Reading the interface of a nanobody and an NTF2 family protein

The target is a nuclear transport factor 2 (NTF2) family protein from Mucilaginibacter: MIDQHLTDRNKALVRSFYEGGTDSEAKAYGEIFLPEFEVTAPNYLPWGGTSNLQAYLDDVLHQVTAVLDFKRCEIISLVGENEHIIILINIALVGTADRINISEHWTIKDNKALSLWVAYFEPEALMQLIAKNAAAAV

The starting binder is a nanobody: EVQLVESGGGLVQAGGSLRLFCAASGFTFSKSIMAWLRQAPGKRREWVALILPSGFKFYADSVKDRFTISRDNAKNTVSLQMNSLKPEDTAIYFCARVRLGESPLWGQGTQVTVSS

Here is the predicted structure of the unmutated complex.
């Protein structure tokens, strides 16, 4: 049974992660994420696998924002059913004109993020940027 | 404390092979990008190969098809198999831990000398 009130509230919350916010302030994360939060990404990425909240904040998010430009992010679609919210975004690769589509699958509990599962469509340009950035850093 | 200790360097004749090793500690090795870089006398430090946590590998054009990077997450080691060595490969070789958006950390290096 779909609770439309819950679904709409969760959709609005997830939309705010992309349109209304910066997550650069550490003191705000307790308002966004449950302590048991986990993010899952494809194993071929440097941040691949499943990471807990601490690893997400200290490592995953830092590496992600080095190559994905959330200031140049467009929402293609946002759909949901109760606690499960799926957002398809088109996002620019940092320092380039290239863009990538990413499907981000959120689970929301008690108005906070419980989990995030991420799928990358045609990730070759992203993988090339990752390699270039890693090579340039040395 | 992050530590990276390279080994396996030495003197080898052109056309020969050598295998370098890097023992890593003080960080979550299995989640880190690892790289080899080198610095020849009078030249800038340059990257040679890198390997993602997943095992995807990337190589500088000058060593592609001759060098192979690999990792062993159980032993916290990364290695570089160097085949068909040329005098131009003579350098100090460094193992590095890379995090996107940050300056890398690297070890003391191991000398590789390729005689003609």
């Amino acid at each position: 049974m779909i609770d439309q009130h819950l679904t709409d509230r969760n959709k609005a919350l997830v939309r705010s992660f992309y349109e209304g916010g910066t997550d650069s302030e550490a003191k705000a994360y307790g308002e966004i994420f449950l302590p048991e939060f986990e993010v899952t990404a494809p194993n071929y990425l440097p941040w691949g696998g499943t990471s807990n909240l601490q690893a997400y904040l200290d490592d995953v998010l830092h590496q992600v924002t080095a190559v994905l430009d959330f200031k140049r992010c467009e929402i293609i679609s946002l759909v949901g059913e109760n606690e499960h919210i799926i957002i398809l975004i088109n996002i620019a690769l940092v320092g380039t004109a290239d863009r990538i589509n990413i499907s981000e699958h959120w689970t929301i509990k008690d108005n906070k993020a419980l989990s995030l599962w991420v799928a990358y469509f045609e990730p070759e340009a992203l993988m090339q940027l990752i390699a270039k950035n890693a090579a340039a850093a040395v | 404390e992050v530590q990276l200790v390279e080994s396996g360097g030495g003197l080898v004749q052109a056309g020969g092979s050598l295998r370098l090793f890097c023992a890593a500690s003080g960080f979550t090795f299995s989640k880190s990008i690892m790289a080899w870089l080198r610095q020849a006398p009078g030249k800038r430090r340059e990257w040679v190969a890198l390997i993602l946590p997943s095992g995807f590998k990337f190589y500088a054009d000058s060593v592609k098809d001759r060098f192979t990077i690999s990792r062993d997450n159980a032993k916290n080691t990364v290695s570089l198999q160097m085949n068909s060595l040329k005098p131009e490969d003579t350098a100090i070789y460094f193992c590095a831990r890379v995090r996107l958006g940050e300056s890398p950390l690297w070890g003391q290096g191991t000398q590789v000398t390729v005689s003609s």

The site spans a target loop (Asn43 to Gly49), a helical patch (Asp59 to Ala66) and an alanine-rich helix running from Glu124 toward Val138. Residues are numbered sequentially along each chain, without an antibody numbering scheme. Nothing here has been tested in the laboratory: all structures and binding effects are computed. Each design mutates the parent sequence, meaning the best one so far, and is compared with it.

Design 1 is Ser54→Tyr in the binder's CDR2, where serine rests against target Tyr44. Would it bind better or worse than the parent sequence?

Prediction: Neither; about the same. Tyr54 keeps that contact and also reaches target Asn43. There seems to be room for a ring here but little reward, so serine stays.

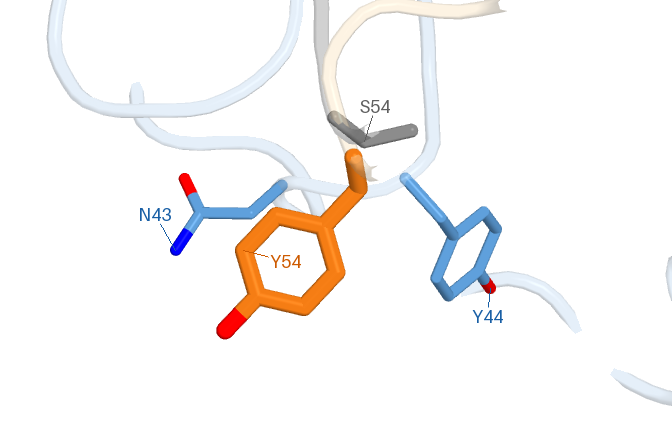
Ser54→Tyr beside target Asn43 and Tyr44, with the old side chain gray, the new one orange and target residues blue. Throughout, dashed lines are the polar contacts of just the one model drawn; the discussion ignores those that don't recur across predictions.

Design 2 is Phe58→Leu in CDR2, where the ring lies on target Ala131. What consequence does this have for binding?

Prediction: Binding becomes stronger, and Leu58 is carried forward. It touches target Ala131 and Lys132. Binder Leu50, Leu52 and Phe56 gain contacts with target Ala131, Ile130 and Gln128 respectively, while binder Glu102 leaves target His62. The smaller side chain may let CDR2 settle closer to the helix.

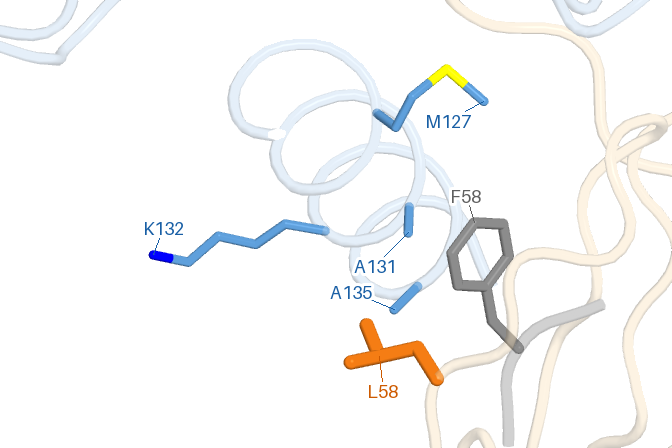
Phe58→Leu with target Met127, Ala131, Lys132 and Ala135.

Design 3 is Leu52→Tyr in CDR2, where leucine sits against target Met127 and Ile130. Would this hurt binding?

Prediction: Yes, badly. The binder shifts, and Tyr52 meets target Pro46 instead. New contacts form, but binder Lys31 loses its hydrogen bond to the target Gly48 backbone, and binder Ile33 leaves target Pro46 and Ala134. The ring is probably too large for leucine's space.

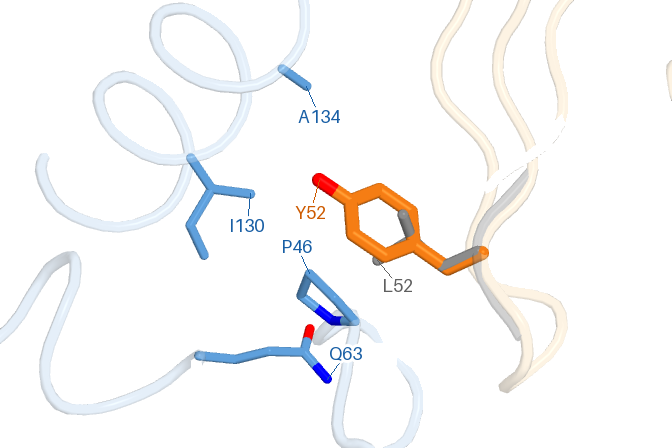
Leu52→Tyr with target Pro46, Gln63, Ile130 and Ala134.

Design 4 is Val98→Ile in CDR3, where valine touches target Ala134. Does it bind better or worse than the parent sequence?

Prediction: About the same. Ile98 touches the same alanine, and its extra carbon finds no new partner. Valine stays.

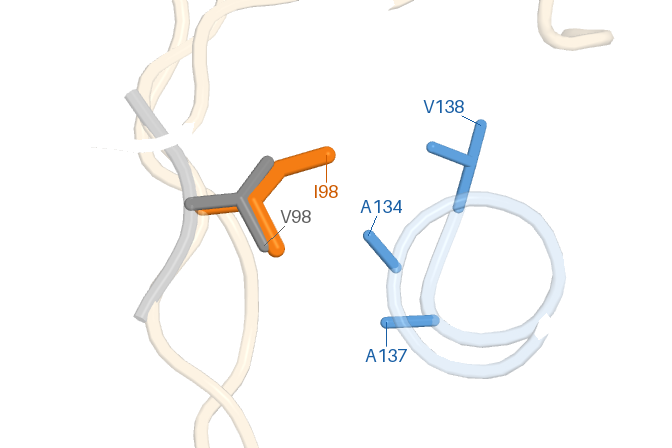
Val98→Ile with target Ala134, Ala137 and Val138.

Design 5 combines Leu50→Phe and Pro53→Val in CDR2. The leucine covers target Ala131, Ala134 and Ala135, and the proline meets target Pro46. What happens to binding?

Prediction: It becomes much weaker, with no reliable placement of the binder. Phenylalanine could crowd the helix, or losing proline could loosen CDR2; the effects cannot be separated.

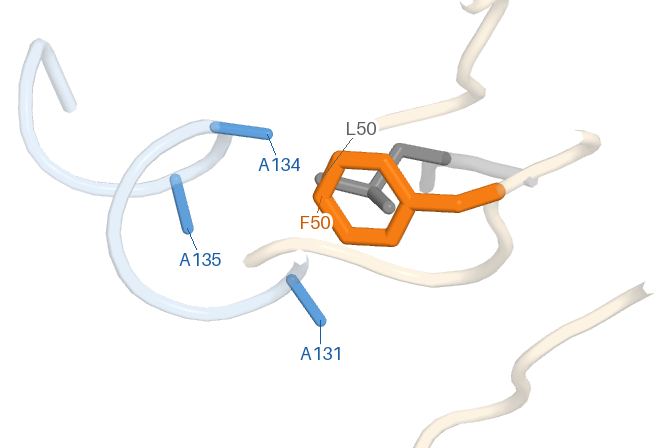
Leu50→Phe with target Ala131, Ala134 and Ala135.

Design 6 pairs Ile33→Tyr in CDR1 with Leu52→Val. The isoleucine bridges target Pro46 and Ala134, while the leucine contacts target Met127 and Ile130. Would the pair hurt binding?

Prediction: Yes, severely, and the binding geometry becomes uncertain. Tyrosine may overfill the space between loop and helix, while valine may fall short of leucine's partners.

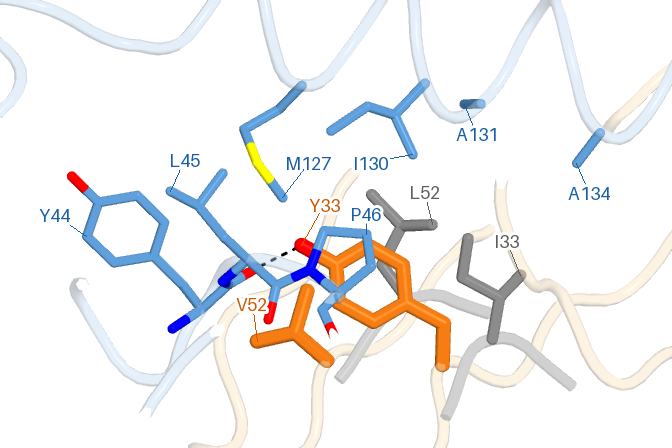
Ile33→Tyr and Leu52→Val with target Pro46, Met127, Ile130 and Ala134.

Design 7 combines Leu58→Phe and Val98→Thr. The leucine touches target Ala131 and Lys132, and the valine touches target Ala134. Is the result better or worse than the parent sequence?

Prediction: Far worse, with no dependable model of the complex. Phe58 merely restores the starting residue, which did allow a defined interface, so suspicion falls on Thr98. Threonine has valine's shape but may place a hydroxyl in nonpolar surroundings.

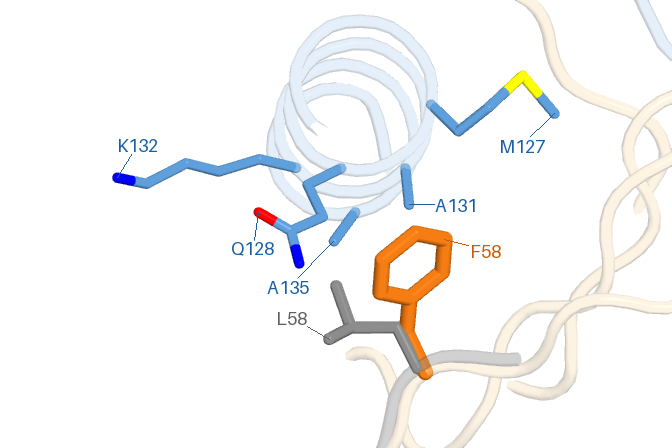
Leu58→Phe with target Met127, Gln128, Ala131, Lys132 and Ala135.

Design 8 is Val98→Trp, again at the position facing target Ala134. What is the consequence for binding?

Prediction: Binding becomes much weaker, and the binder has no convincing position. A site that accepts valine or isoleucine probably lacks room for an indole ring.

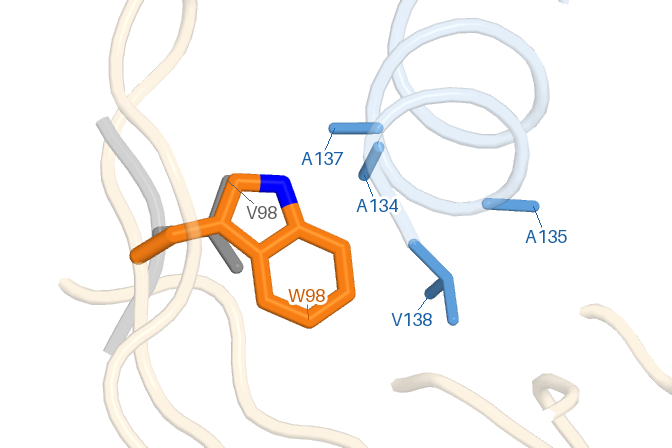
Val98→Trp with target Ala134, Ala135, Ala137 and Val138.

Design 9 joins Ile33→Phe, between target Pro46 and Ala134, with Arg99→Ser in CDR3, where arginine forms a salt bridge with target Asp59. Would this harm binding?

Prediction: Yes, greatly. Phe33 keeps isoleucine's partners and adds target Ile130, but Ser99 has no lasting contact. Binder Lys31, Leu52 and Pro53 lose their contacts with target Gly48, Ile130 and Pro46 respectively. The missing charge pair and the ring displacing its neighbours are both plausible causes.

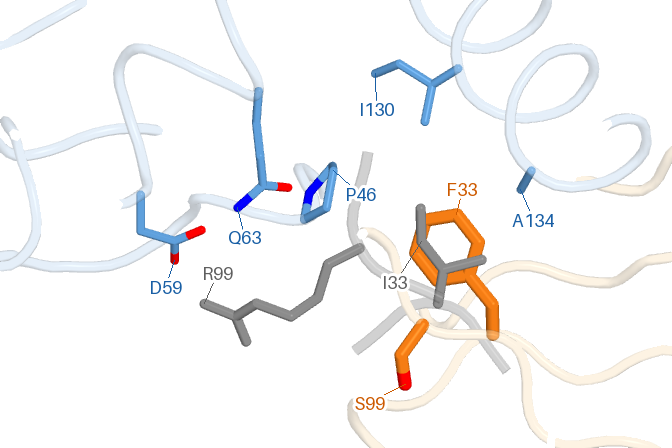
Ile33→Phe and Arg99→Ser with target Pro46, Asp59, Ile130 and Ala134.

Design 10 combines Leu50→Phe, over target Ala131, Ala134 and Ala135, with Leu100→Ala in CDR3. Leu100 contacts target Gln63, Ile130, Asn133 and Ala134, and its backbone hydrogen-bonds to that glutamine. Would this variant bind better or worse?

Prediction: Far worse, with no trustworthy arrangement of the chains. Alanine removes much of a well-placed hydrophobic side chain. Phe50 also features in design 5, which makes it suspect, but it is never tried alone.

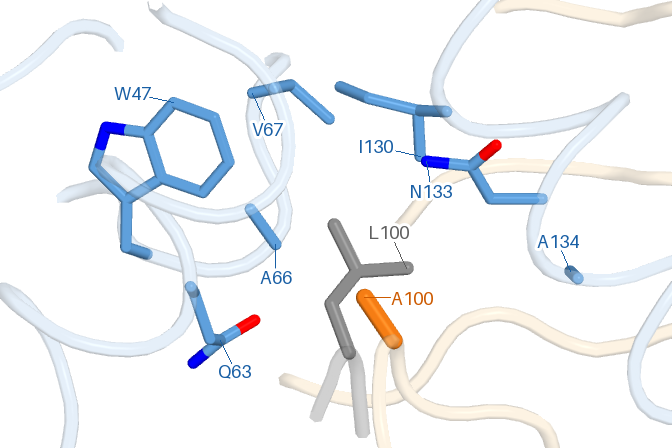
Leu100→Ala with target Gln63, Ile130, Asn133 and Ala134.

Design 11 is Ser54→Thr, at the position resting on target Tyr44. How does binding respond?

Prediction: It weakens sharply, and the binder cannot be placed with confidence. Size alone is an unlikely cause, since tyrosine is tolerated. Threonine branches right beside the backbone, which may disfavor the shape this turn needs.

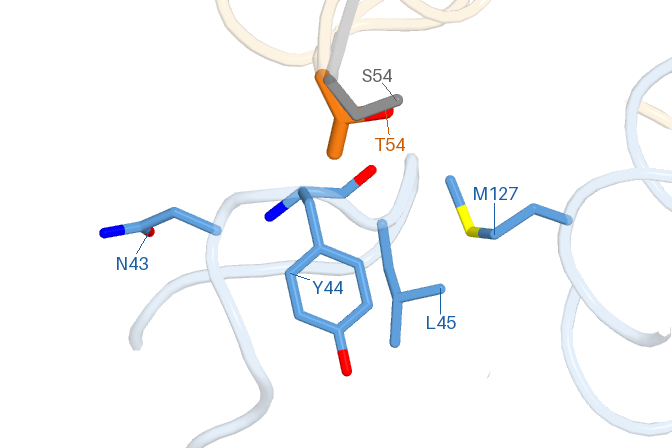
Ser54→Thr with target Asn43, Tyr44, Leu45 and Met127.

Design 12 is Ala96→Ile at the base of CDR3, where alanine only grazes target Val138. Would this hurt binding?

Prediction: Yes. Ile96 now presses against that valine, but binder Pro104 loses target Ala137. The added bulk may nudge the end of the helix away, so a new contact need not be a net gain.

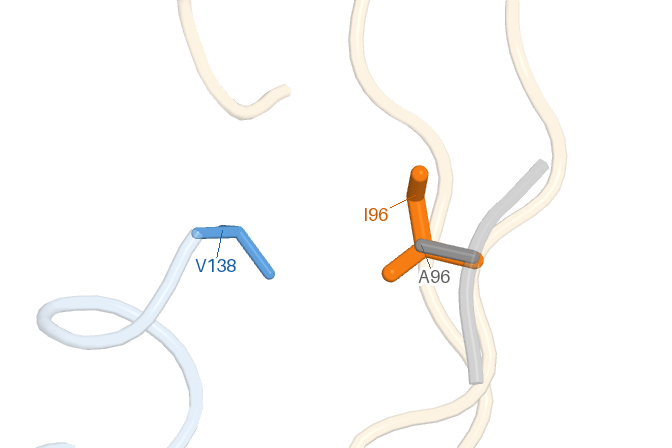
Ala96→Ile with target Val138.

Design 13 combines Lys31→Arg in CDR1 with Leu100→Tyr. The lysine hydrogen-bonds to the target Gly48 backbone, while the leucine lies among target Gln63, Ile130, Asn133 and Ala134. Is binding better or worse than in the parent sequence?

Prediction: Better, and both mutations are carried forward. Arg31 keeps the hydrogen bond and also lies against Gly48. Tyr100 trades the alanine-rich helix and its backbone hydrogen bond for packing on target His62, Gln63 and Ala66, a partly polar patch that plausibly suits tyrosine. Binder Ser54 also gains a backbone-to-backbone hydrogen bond with target Tyr44. Neither mutation can claim the credit alone.

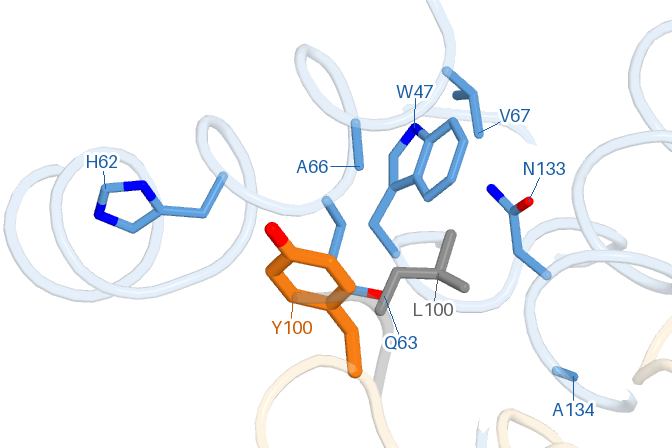
Leu100→Tyr with target His62, Gln63, Ala66, Asn133 and Ala134.

Design 14 pairs Ile33→Met, between target Pro46 and Ala134, with Pro104→Glu in CDR3, where proline touches target Val138. What does this do to binding?

Prediction: Binding becomes much weaker. Met33 keeps isoleucine's partners, but Glu104 makes no stable contact. Binder Leu50 loses target Ala135, and binder Ser54 loses its backbone hydrogen bond. Glutamate is a poor chemical match for valine, although methionine's flexibility could also contribute.

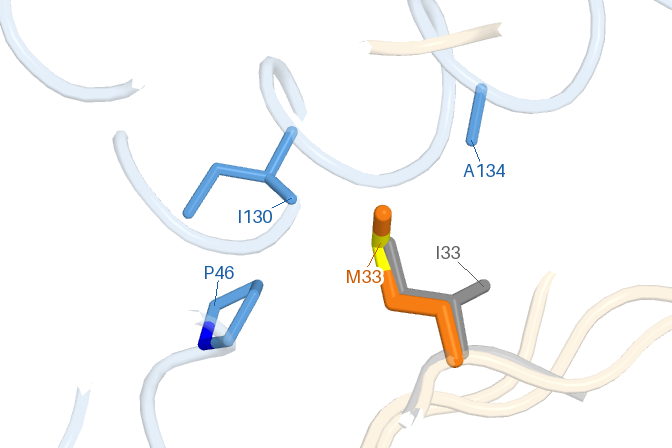
Ile33→Met with target Pro46, Ile130 and Ala134.

Design 15 combines Ile33→Lys and Pro53→Gln. Both original residues touch target Pro46, and the isoleucine also meets target Ala134. Would these mutations hurt binding?

Prediction: Yes, heavily; no credible binding mode emerges. Charged and polar groups replace hydrocarbon around the target proline, probably at the cost of shedding water without finding partners.

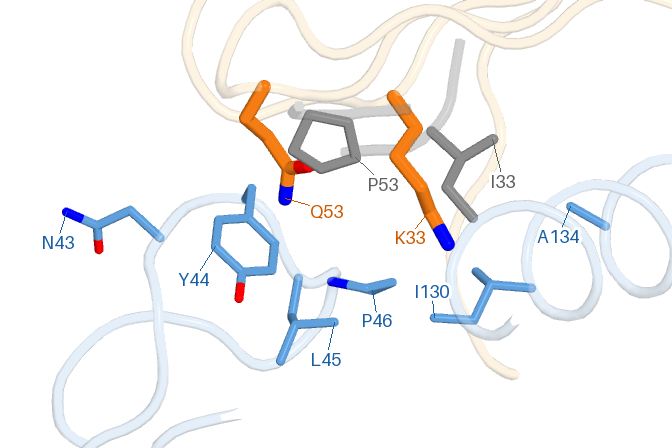
Ile33→Lys and Pro53→Gln with target Tyr44, Pro46, Ile130 and Ala134.

Design 16 combines Ser54→Gly and Ser103→Ala. Ser54 rests on target Tyr44 and shares a backbone hydrogen bond with it, while Ser103 in CDR3 has no consistent target contact. Would this variant bind better or worse?

Prediction: Better, and both mutations join the parent sequence. Gly54 keeps only the hydrogen bond, Ala103 stays clear of the target, and binder Arg31 loses its packing on target Gly48. The contacts do not explain the gain. Glycine may ease the turn, consistent with the threonine result, but Ala103 could matter too.

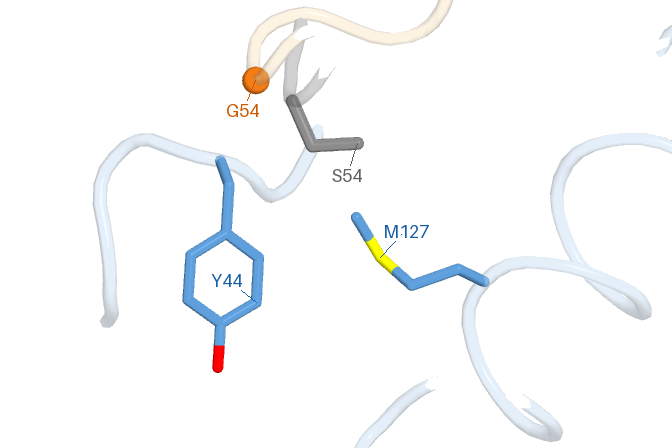
Ser54→Gly with target Tyr44 and Met127.

Design 17 tries Val98→Ile in this parent sequence, where valine touches both target Ala134 and Val138. What is the consequence for binding?

Prediction: Essentially none. Isoleucine has the same partners, so the two side chains again look interchangeable, and valine stays.

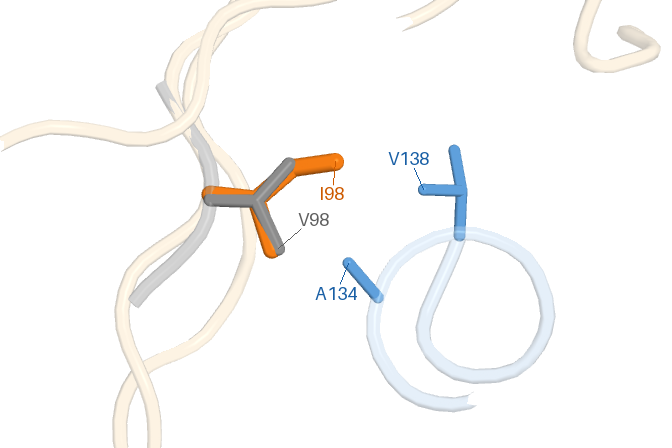
Val98→Ile with target Ala134 and Val138.

Design 18 combines Phe56→Tyr and Leu58→Pro in CDR2. The phenylalanine spans target Glu124, Met127, Gln128 and Ala131, and the leucine touches target Ala131 and Lys132. Would this hurt binding?

Prediction: Yes. Tyr56 loses target Glu124, Pro58 loses target Lys132, and binder Val98 leaves target Val138. Proline has less reach and may distort the backbone, though the added hydroxyl could share responsibility.

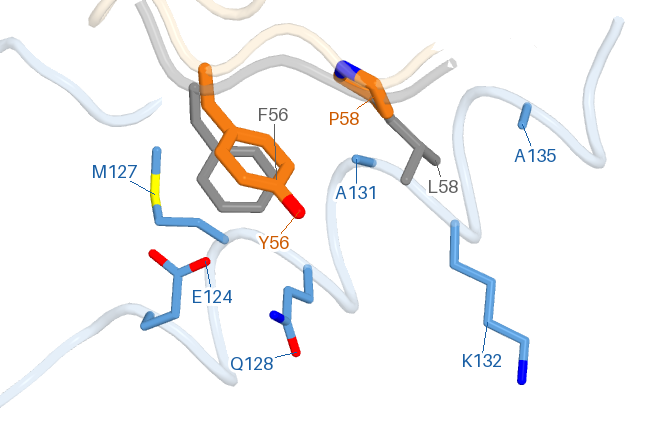
Phe56→Tyr and Leu58→Pro with target Glu124, Met127, Gln128, Ala131 and Lys132.

The best overall is design 16, carrying Lys31→Arg, Ser54→Gly, Phe58→Leu, Leu100→Tyr and Ser103→Ala. It has a confidently modelled interface and is predicted to bind far better than the starting nanobody: EVQLVESGGGLVQAGGSLRLFCAASGFTFSRSIMAWLRQAPGKRREWVALILPGGFKLYADSVKDRFTISRDNAKNTVSLQMNSLKPEDTAIYFCARVRYGEAPLWGQGTQVTVSS

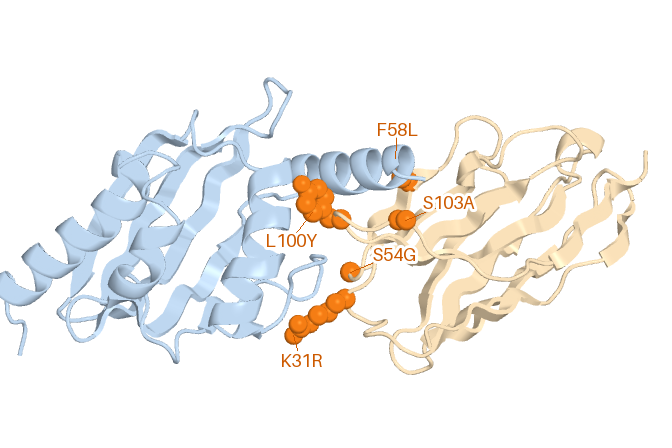
The final complex, with the target pale blue, the binder pale orange and side chains that differ from the start as orange spheres.

The predictions favor closely fitted hydrophobic side chains along the target's alanine-rich helix: binder Leu50, Leu52, Phe56 and Leu58, with valine or isoleucine at 98. Binder Leu37, Trp47 and Pro104 cover target Val138, while binder Ile33 and Pro53 enclose target Pro46. Around this core, they favor a basic residue at binder position 31 bonding to the target Gly48 backbone, Arg99 opposite target Asp59, Tyr100 on the target's His62 to Ala66 patch, and glycine at 54 bonding through its backbone to target Tyr44. Several of these preferences rest on paired mutations or on positions never varied.

The clearest predicted penalties come from large rings at binder positions 52 and 98, threonine at 54 and added bulk at 96. With less certainty, the predictions also argue against rings at 33 and 50, polar replacements at 33, 53, 98 and 104, proline at 58, and giving up the salt bridge at 99.